# Designing a minibinder against acylphosphatase

The surface we are covering on acylphosphatase runs from a loop bearing a tryptophan, along a helix with several positive side chains, to a neighboring loop with a pair of prolines. Our binder, 90 residues long, lays its second and fourth helices across it.

The target sequence: MKSCVHVIITGRVQGVWFRASTKQKAKQLKLDGWVRNNPDGNVEAVFEGDESLIKEMLKWCHSGPPLAKVTNVEVNYEEPSNGFDGFFIK

The starting binder: SPQEKIVERIKNQLENVVQNNSSLDDKHAKLLDIAEKAQKAGDEKLKNRAFKEIRKVIHLVEDKKMREYLKGMFLREFGEEAYEDVLGGD

In silico complex, binder last:
Amino acid sequence: MKSCVHVIITGRVQGVWFRASTKQKAKQLKLDGWVRNNPDGNVEAVFEGDESLIKEMLKWCHSGPPLAKVTNVEVNYEEPSNGFDGFFIK
Amino acid sequence: SPQEKIVERIKNQLENVVQNNSSLDDKHAKLLDIAEKAQKAGDEKLKNRAFKEIRKVIHLVEDKKMREYLKGMFLREFGEEAYEDVLGGD
Repeated sequence: MKSCVHVIITGRVQGVWFRASTKQKAKQLKLDGWVRNNPDGNVEAVFEGDESLIKEMLKWCHSGPPLAKVTNVEVNYEEPSNGFDGFFIK
Repeated sequence: SPQEKIVERIKNQLENVVQNNSSLDDKHAKLLDIAEKAQKAGDEKLKNRAFKEIRKVIHLVEDKKMREYLKGMFLREFGEEAYEDVLGGD
């Protein structure tokens, strides 16, 4: 079953290679979408793909790479767009 | 040609990243994207240049655990042979 989630990750999450780590993990889970650093210090992402693999991705987002300190992961489910071709850092 | 335009765009992106005073995290994220695009385009010289720049960024990371993490990420994404080529005679 295909799902799409919009995610806001809060904590010590910029400057710690969160975006690169997210891209690698998303590619391993065959998820499409993107990740970016927001001006407010948060990391924003969209994951689109198989719902069970999105759940694994979200579980990973609660930890992130070694230097990250994640304090919150806000998740909003959206309608699948089918408009993504791969996973990108914005 | 379309191929030549794609390669020229990637080359310009690489030059911009190399000359920019952005953070190591931001440089690394952009260089990964550039390396992937160069690999998809089949331009071996541009790809290897992007790999060398990624290696430079990884070596500048002060935290030892993060350096090892990023080296592991490179190996998983591009393979051990690619890392060997960018190390030179070290």

Every structure and outcome here is computed, and none has been confirmed by experiment. Each candidate is compared with the parent sequence, the best design so far. Edited residues always belong to the binder, and the partners they touch belong to the target.

## The tryptophan loop and its flanks

We begin with Asp25 to Leu, Glu36 to Ala and Met73 to Ser. Asp25 hydrogen-bonds to the target backbone at Gly15 and Val16 and forms a salt bridge with Arg19. Glu36 pairs with Lys23 and Lys27, and Met73 lies against Ala20, Ser21 and Gln24. This variant is predicted to be a far weaker binder than the parent sequence. No reliable pose emerges, perhaps because charge pairing and packing are removed together.

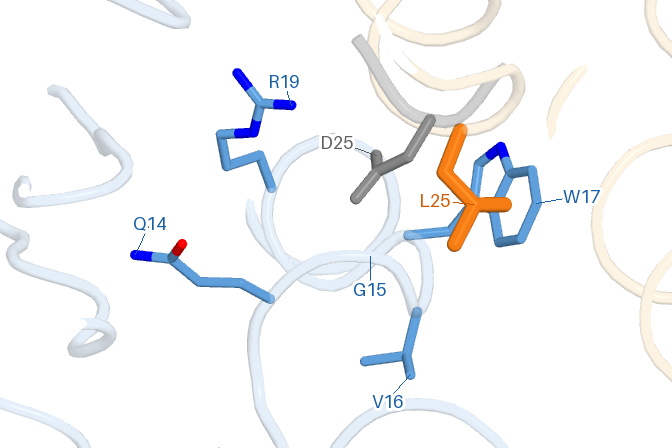
Asp25 to Leu, overlaid on the parent pose near target Gly15, Val16, Trp17 and Arg19, with the old side chain gray, the new one orange and the target blue. In every panel, a dashed line is a polar contact in that particular model; some don't hold up in repeat predictions, and the text doesn't count them.

Next come Ala29 to Glu and Met66 to Leu. Ala29 touches target Ile89, while Met66 rests on Trp17, Pro66 and Leu67. The pair weakens predicted binding. Glu29 gains a salt bridge to Arg19, but Leu66 loses Pro66, possibly for lack of methionine's reach.

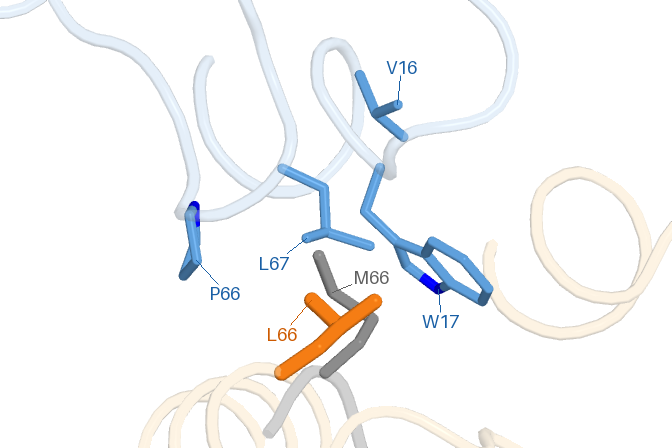
Met66 to Leu, with target Trp17, Pro66 and Leu67.

Now take Asp26 to Ala and Arg76 to Lys. Asp26 pairs with target Arg19, and Arg76 hydrogen-bonds to Gln24. The computed call is worse. Ala26 has no lasting contact, and Lys76 touches Gln24 without the hydrogen bond. Either polar loss could be responsible.

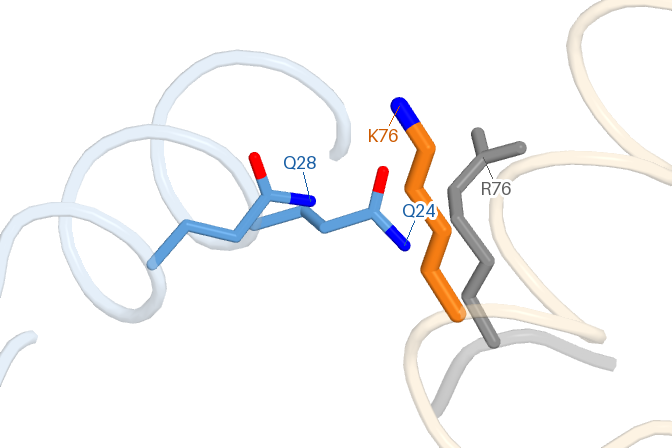
Arg76 to Lys, with target Gln24 and Gln28.

This candidate combines Asp25 to Glu, Asp63 to Ser and Leu70 to Phe. Asp25 holds the loop backbone, Asp63 touches target Leu67, and Leu70 meets Trp17. We get a far weaker predicted binder. Glu25 keeps the salt bridge but bonds to the backbone at Arg19 and Ala20 instead. Ser63 only grazes Leu67, Phe70 adds Ala20, and binder Met73 loses Ala20 and Ser21. The longer acid or the bulkier ring may unsettle the fit.

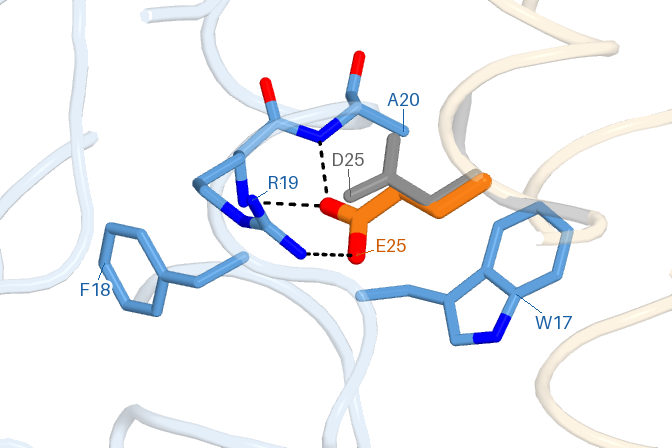
Asp25 to Glu, with the parent overlaid on the new pose beside target Trp17, Arg19 and Ala20.

Consider Asp25 to Asn, Ala29 to Ser and Tyr69 to Phe. Besides Asp25's loop bonds and Ala29's contact with Ile89, this involves Tyr69's hydrogen bond to target Ser21. The edits sharply weaken modelled binding. Asn25 retains only Trp17, Ser29 leaves Ile89, and Phe69 still packs but has no hydroxyl for Ser21. Similar shapes seem insufficient without the polar bonds.

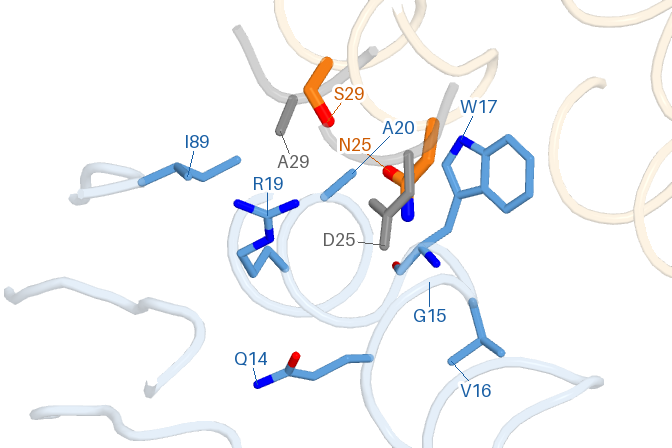
Asp25 to Asn and Ala29 to Ser, with target Gly15, Val16, Trp17, Arg19 and Ile89.

## Helix 2 along Trp17, Arg19 and Ala20

We turn to His28 to Phe and Asp85 to Ala. His28 leans on target Trp17, while Asp85, in helix 5, has no regular partner. The predicted verdict is better, and both edits enter the parent sequence. Phe28 covers Trp17 and Ala20, and binder Asp33 gains a salt bridge to Lys23, although a few other contacts lapse. A nonpolar ring plausibly suits this patch, but we cannot separate its effect from that of Ala85, which stays off the target.

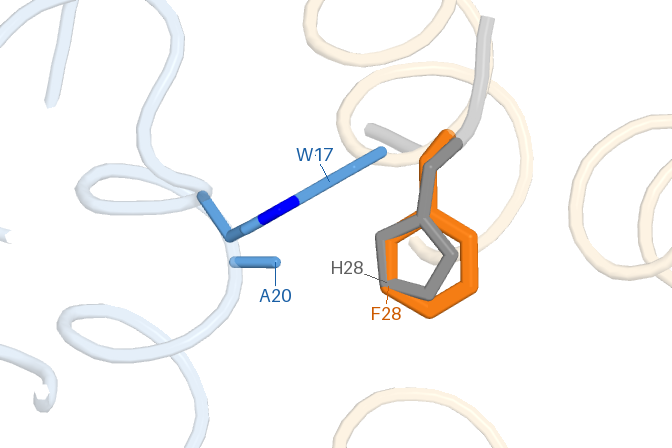
His28 to Phe, with target Trp17 and Ala20.

Here is Asp25 to Pro on its own. In this parent, Asp25 bonds to the backbone of target Trp17 and pairs with Arg19. The variant is expected to bind far more weakly, and it has no dependable pose. Proline cannot make those side-chain bonds and may also distort the helix.

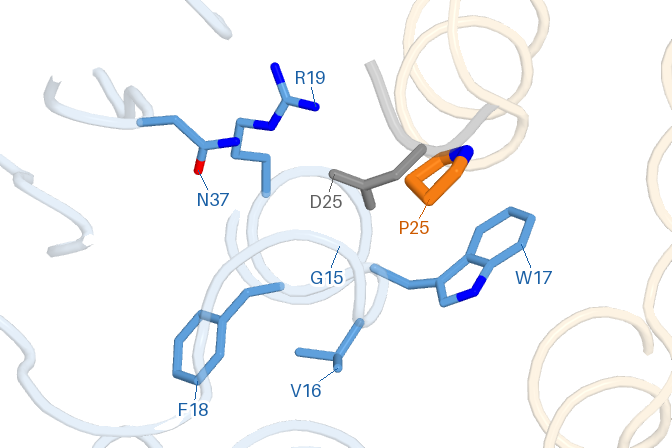
Asp25 to Pro, with target Gly15, Val16, Trp17 and Arg19.

Next are Phe28 to Ile, Ala29 to Gln and Leu70 to Asn. Phe28 and Leu70 both meet target Trp17, and Ala29 now touches Arg19 and Ile89. Together the edits greatly weaken predicted binding. The placement becomes uncertain, perhaps because the tryptophan loses an aromatic neighbor and receives a polar one.

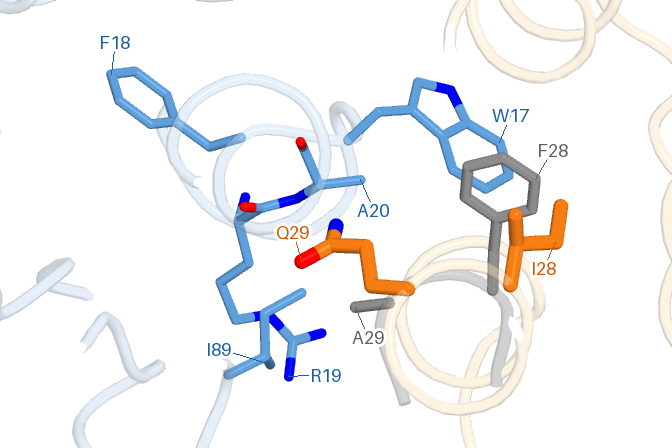
Phe28 to Ile and Ala29 to Gln, overlaid on the parent pose near target Trp17, Arg19, Ala20 and Ile89.

Now Ala29 to His, alone, replaces that small side chain beside target Arg19 and Ile89. The computed call is better, so we carry it forward. His29 hydrogen-bonds to Arg19 and packs against Ala20 and Ile89, while binder Asp25 bonds to Gly15 and Val16 again. A compact polar ring may fill this space in a way that Glu, Ser and Gln do not, though those all came with other edits.

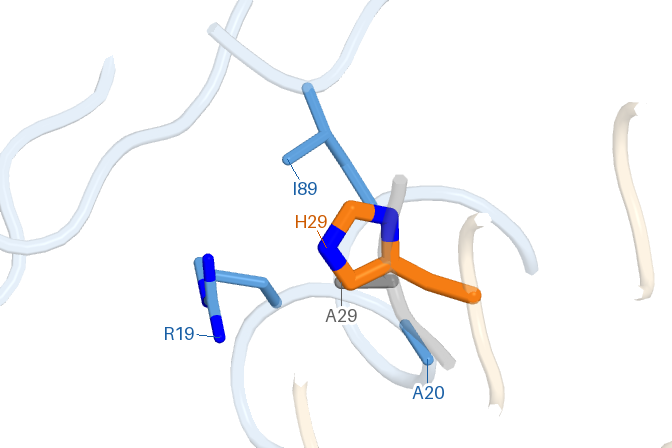
Ala29 to His, with target Arg19, Ala20 and Ile89.

We then try Asp25 to Asn, Phe28 to Tyr and Asp33 to Glu. The original residues hold the target's loop backbone, its Trp17 and Ala20 patch, and Lys23, respectively. This variant is a far weaker binder in the prediction. With no trustworthy pose, we cannot trace the cause among these conservative edits.

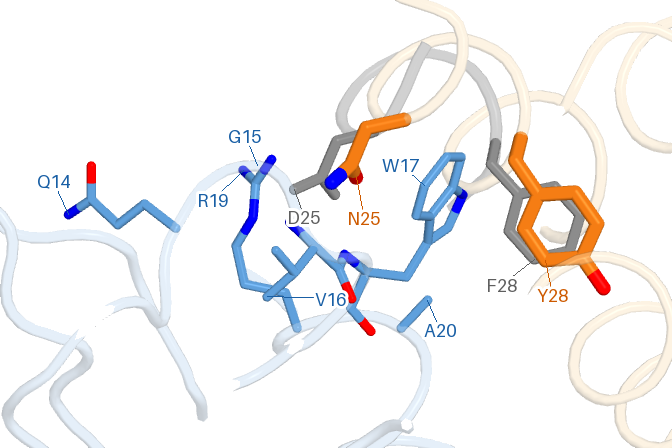
Asp25 to Asn and Phe28 to Tyr, with target Gly15, Val16, Trp17, Arg19 and Ala20.

## Helix 4 and the proline loop

Take Met66 to Phe and Met73 to Gln. Met66 spans target Trp17, Pro66 and Leu67, and Met73 covers Ala20, Ser21 and Gln24. The pair severely weakens expected binding. No convincing pose remains, and either a rigid ring or a polar amide may be a poor substitute for flexible, nonpolar methionine.

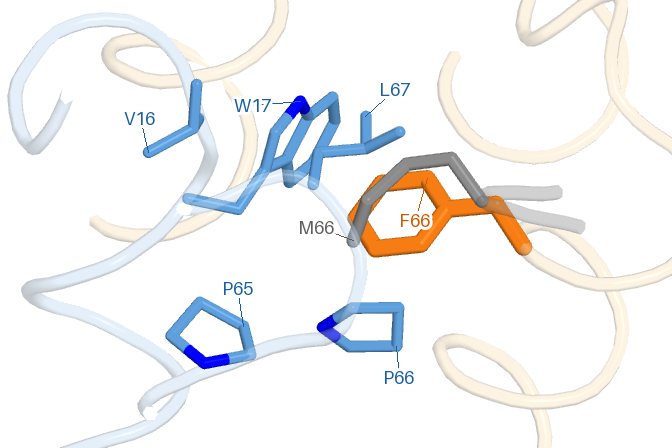
Met66 to Phe, with target Trp17, Pro65, Pro66 and Leu67.

The next candidate has Asn21 to Val, Tyr69 to Trp and Glu80 to Leu. Only Tyr69 has steady partners, bonding to target Ser21 and resting on Pro65 and Pro66. The modelled verdict is better, and all three edits join the parent sequence. Trp69 keeps those contacts, binder Leu24 gains a backbone hydrogen bond to Trp17, and Val21 and Leu80 remain without partners. Tryptophan may offer the prolines a broader face while still hydrogen-bonding, but the credit belongs to the group.

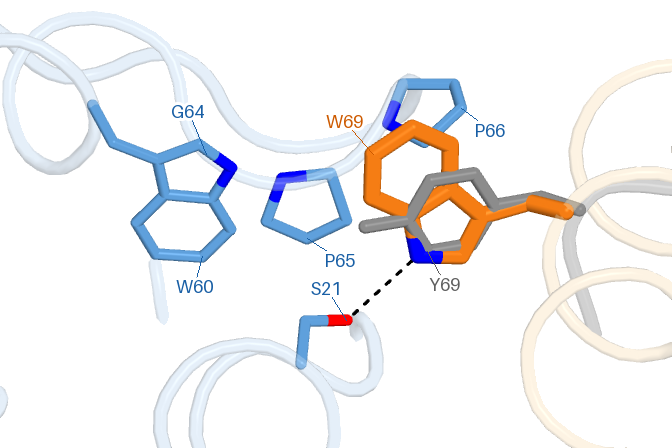
Tyr69 to Trp, with target Ser21, Trp60, Pro65 and Pro66.

Now pair Met66 to Phe with Glu77 to Lys. Met66 reaches the proline loop, and Glu77 forms a salt bridge with target Lys27. This variant is predicted to bind much more weakly than the parent sequence. The binder shifts, Phe66 trades Pro66 and Leu67 for Ala20, and Lys77 loses its partner. Both a poorly fitting ring and repulsion between lysines are plausible causes.

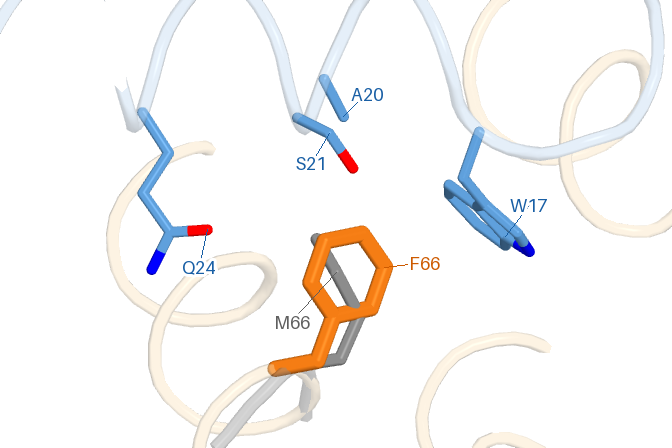
Met66 to Phe, with the parent overlaid on the new pose beside target Trp17, Ala20, Ser21 and Gln24.

## Around Trp17 and Ala20, from both helices

Here we have just Asp25 to Asn and Phe28 to Tyr. Asp25 engages the target's loop backbone and Arg19, while Phe28 covers Trp17 and Ala20. The edits weaken computed binding. Asn25 hydrogen-bonds to Arg19 but lacks the salt bridge and backbone bonds, and Tyr28 loses Ala20. The missing charge, the added hydroxyl or both may matter.

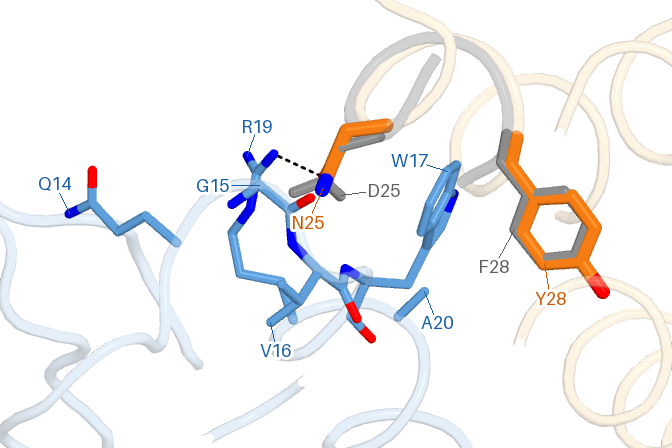
Asp25 to Asn and Phe28 to Tyr, with target Gly15, Val16, Trp17, Arg19 and Ala20.

Consider Leu24 to Ile, Phe28 to Tyr and Met73 to Gly. Leu24 and Phe28 flank target Trp17, and Met73 lies along the target helix. The predicted call is far worse. There is no settled pose to inspect, though glycine would remove Met73's packing and could loosen helix 4.

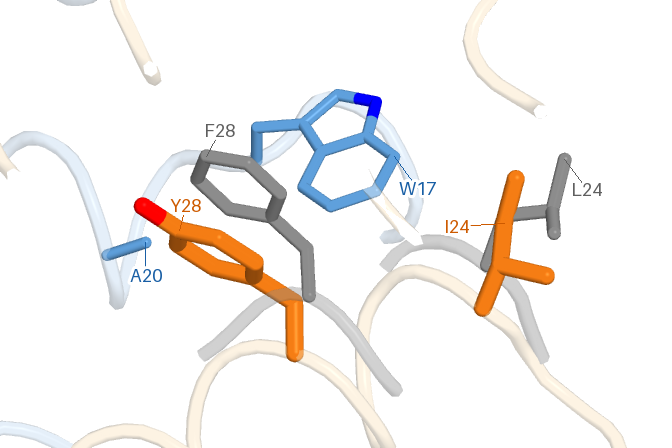
Leu24 to Ile and Phe28 to Tyr, with target Trp17 and Ala20.

Met73 to Tyr, alone, changes that contact with target Ala20, Ser21 and Gln24. The variant is expected to be a far weaker binder. Tyr73 keeps only Ala20, the pose moves, and binder Phe28 and Asp33 lose Ala20 and Lys23, respectively. Given the smaller and polar replacements we have seen, this site seems to suit a long, slender, nonpolar chain.

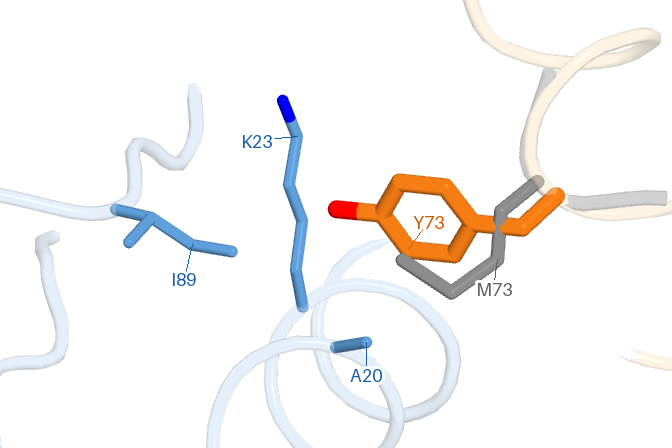
Met73 to Tyr, with the parent overlaid on the new pose beside target Ala20, Lys23 and Ile89.

We also have Asp63 to Glu with Met73 to Phe. Asp63 touches target Leu67, and Met73 spans Ala20, Ser21 and Gln24. These edits greatly weaken predicted binding. Glu63 loses its contact, Phe73 retains only Ala20, and the binder shifts much as with tyrosine. That resemblance suggests the ring itself fits badly, although Glu63 may contribute.

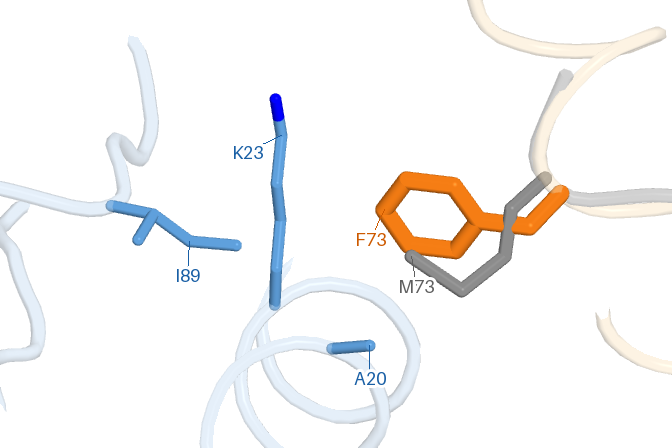
Met73 to Phe, with the parent overlaid on the new pose beside target Ala20, Lys23 and Ile89.

## What this surface asks of a binder

The best design carries Asn21 to Val, His28 to Phe, Ala29 to His, Tyr69 to Trp, Glu80 to Leu and Asp85 to Ala. It is predicted to bind far better than the start, with a confidently modelled interface.

Its sequence: SPQEKIVERIKNQLENVVQNVSSLDDKFHKLLDIAEKAQKAGDEKLKNRAFKEIRKVIHLVEDKKMREWLKGMFLREFGLEAYEAVLGGD

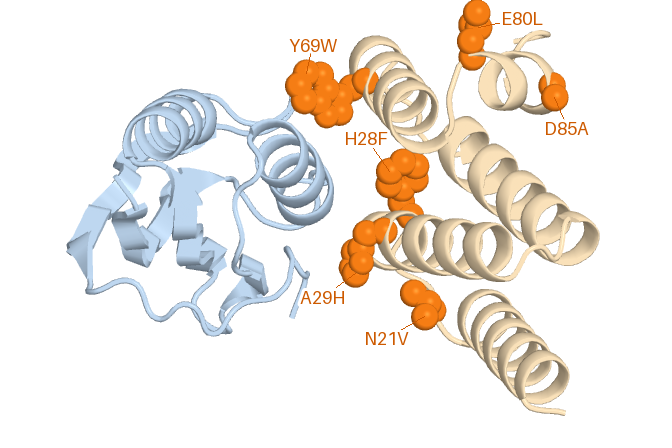
The final complex, with the target pale blue, the binder pale orange and side chains that differ from the start as orange spheres.

The predictions favor a nonpolar surround for target Trp17, supplied by binder Leu24, Phe28, Val61, Met66 and Leu70. Beside it, they favor a short acid, Asp25, which engages both the loop backbone and Arg19. His29 fits against Ala20 and Ile89, although its hydrogen bond to Arg19 is absent from the final model.

On helix 4, they favor flexible methionines at 66 and 73, and an aromatic residue at 69 that can cover the prolines while bonding to Ser21. Around the edge, binder Asp26, Asp33, Glu36 and Glu77 answer the target's Arg19, Lys23 and Lys27, and binder Arg76 bonds to Gln24.

The clearest predicted warnings are proline at 25 and tyrosine at 73, each tested alone. Combined edits also argue against any other replacement tried at 25, 66 or 73, against tyrosine at 28, a polar residue at 70, and removing or reversing the acidic charges.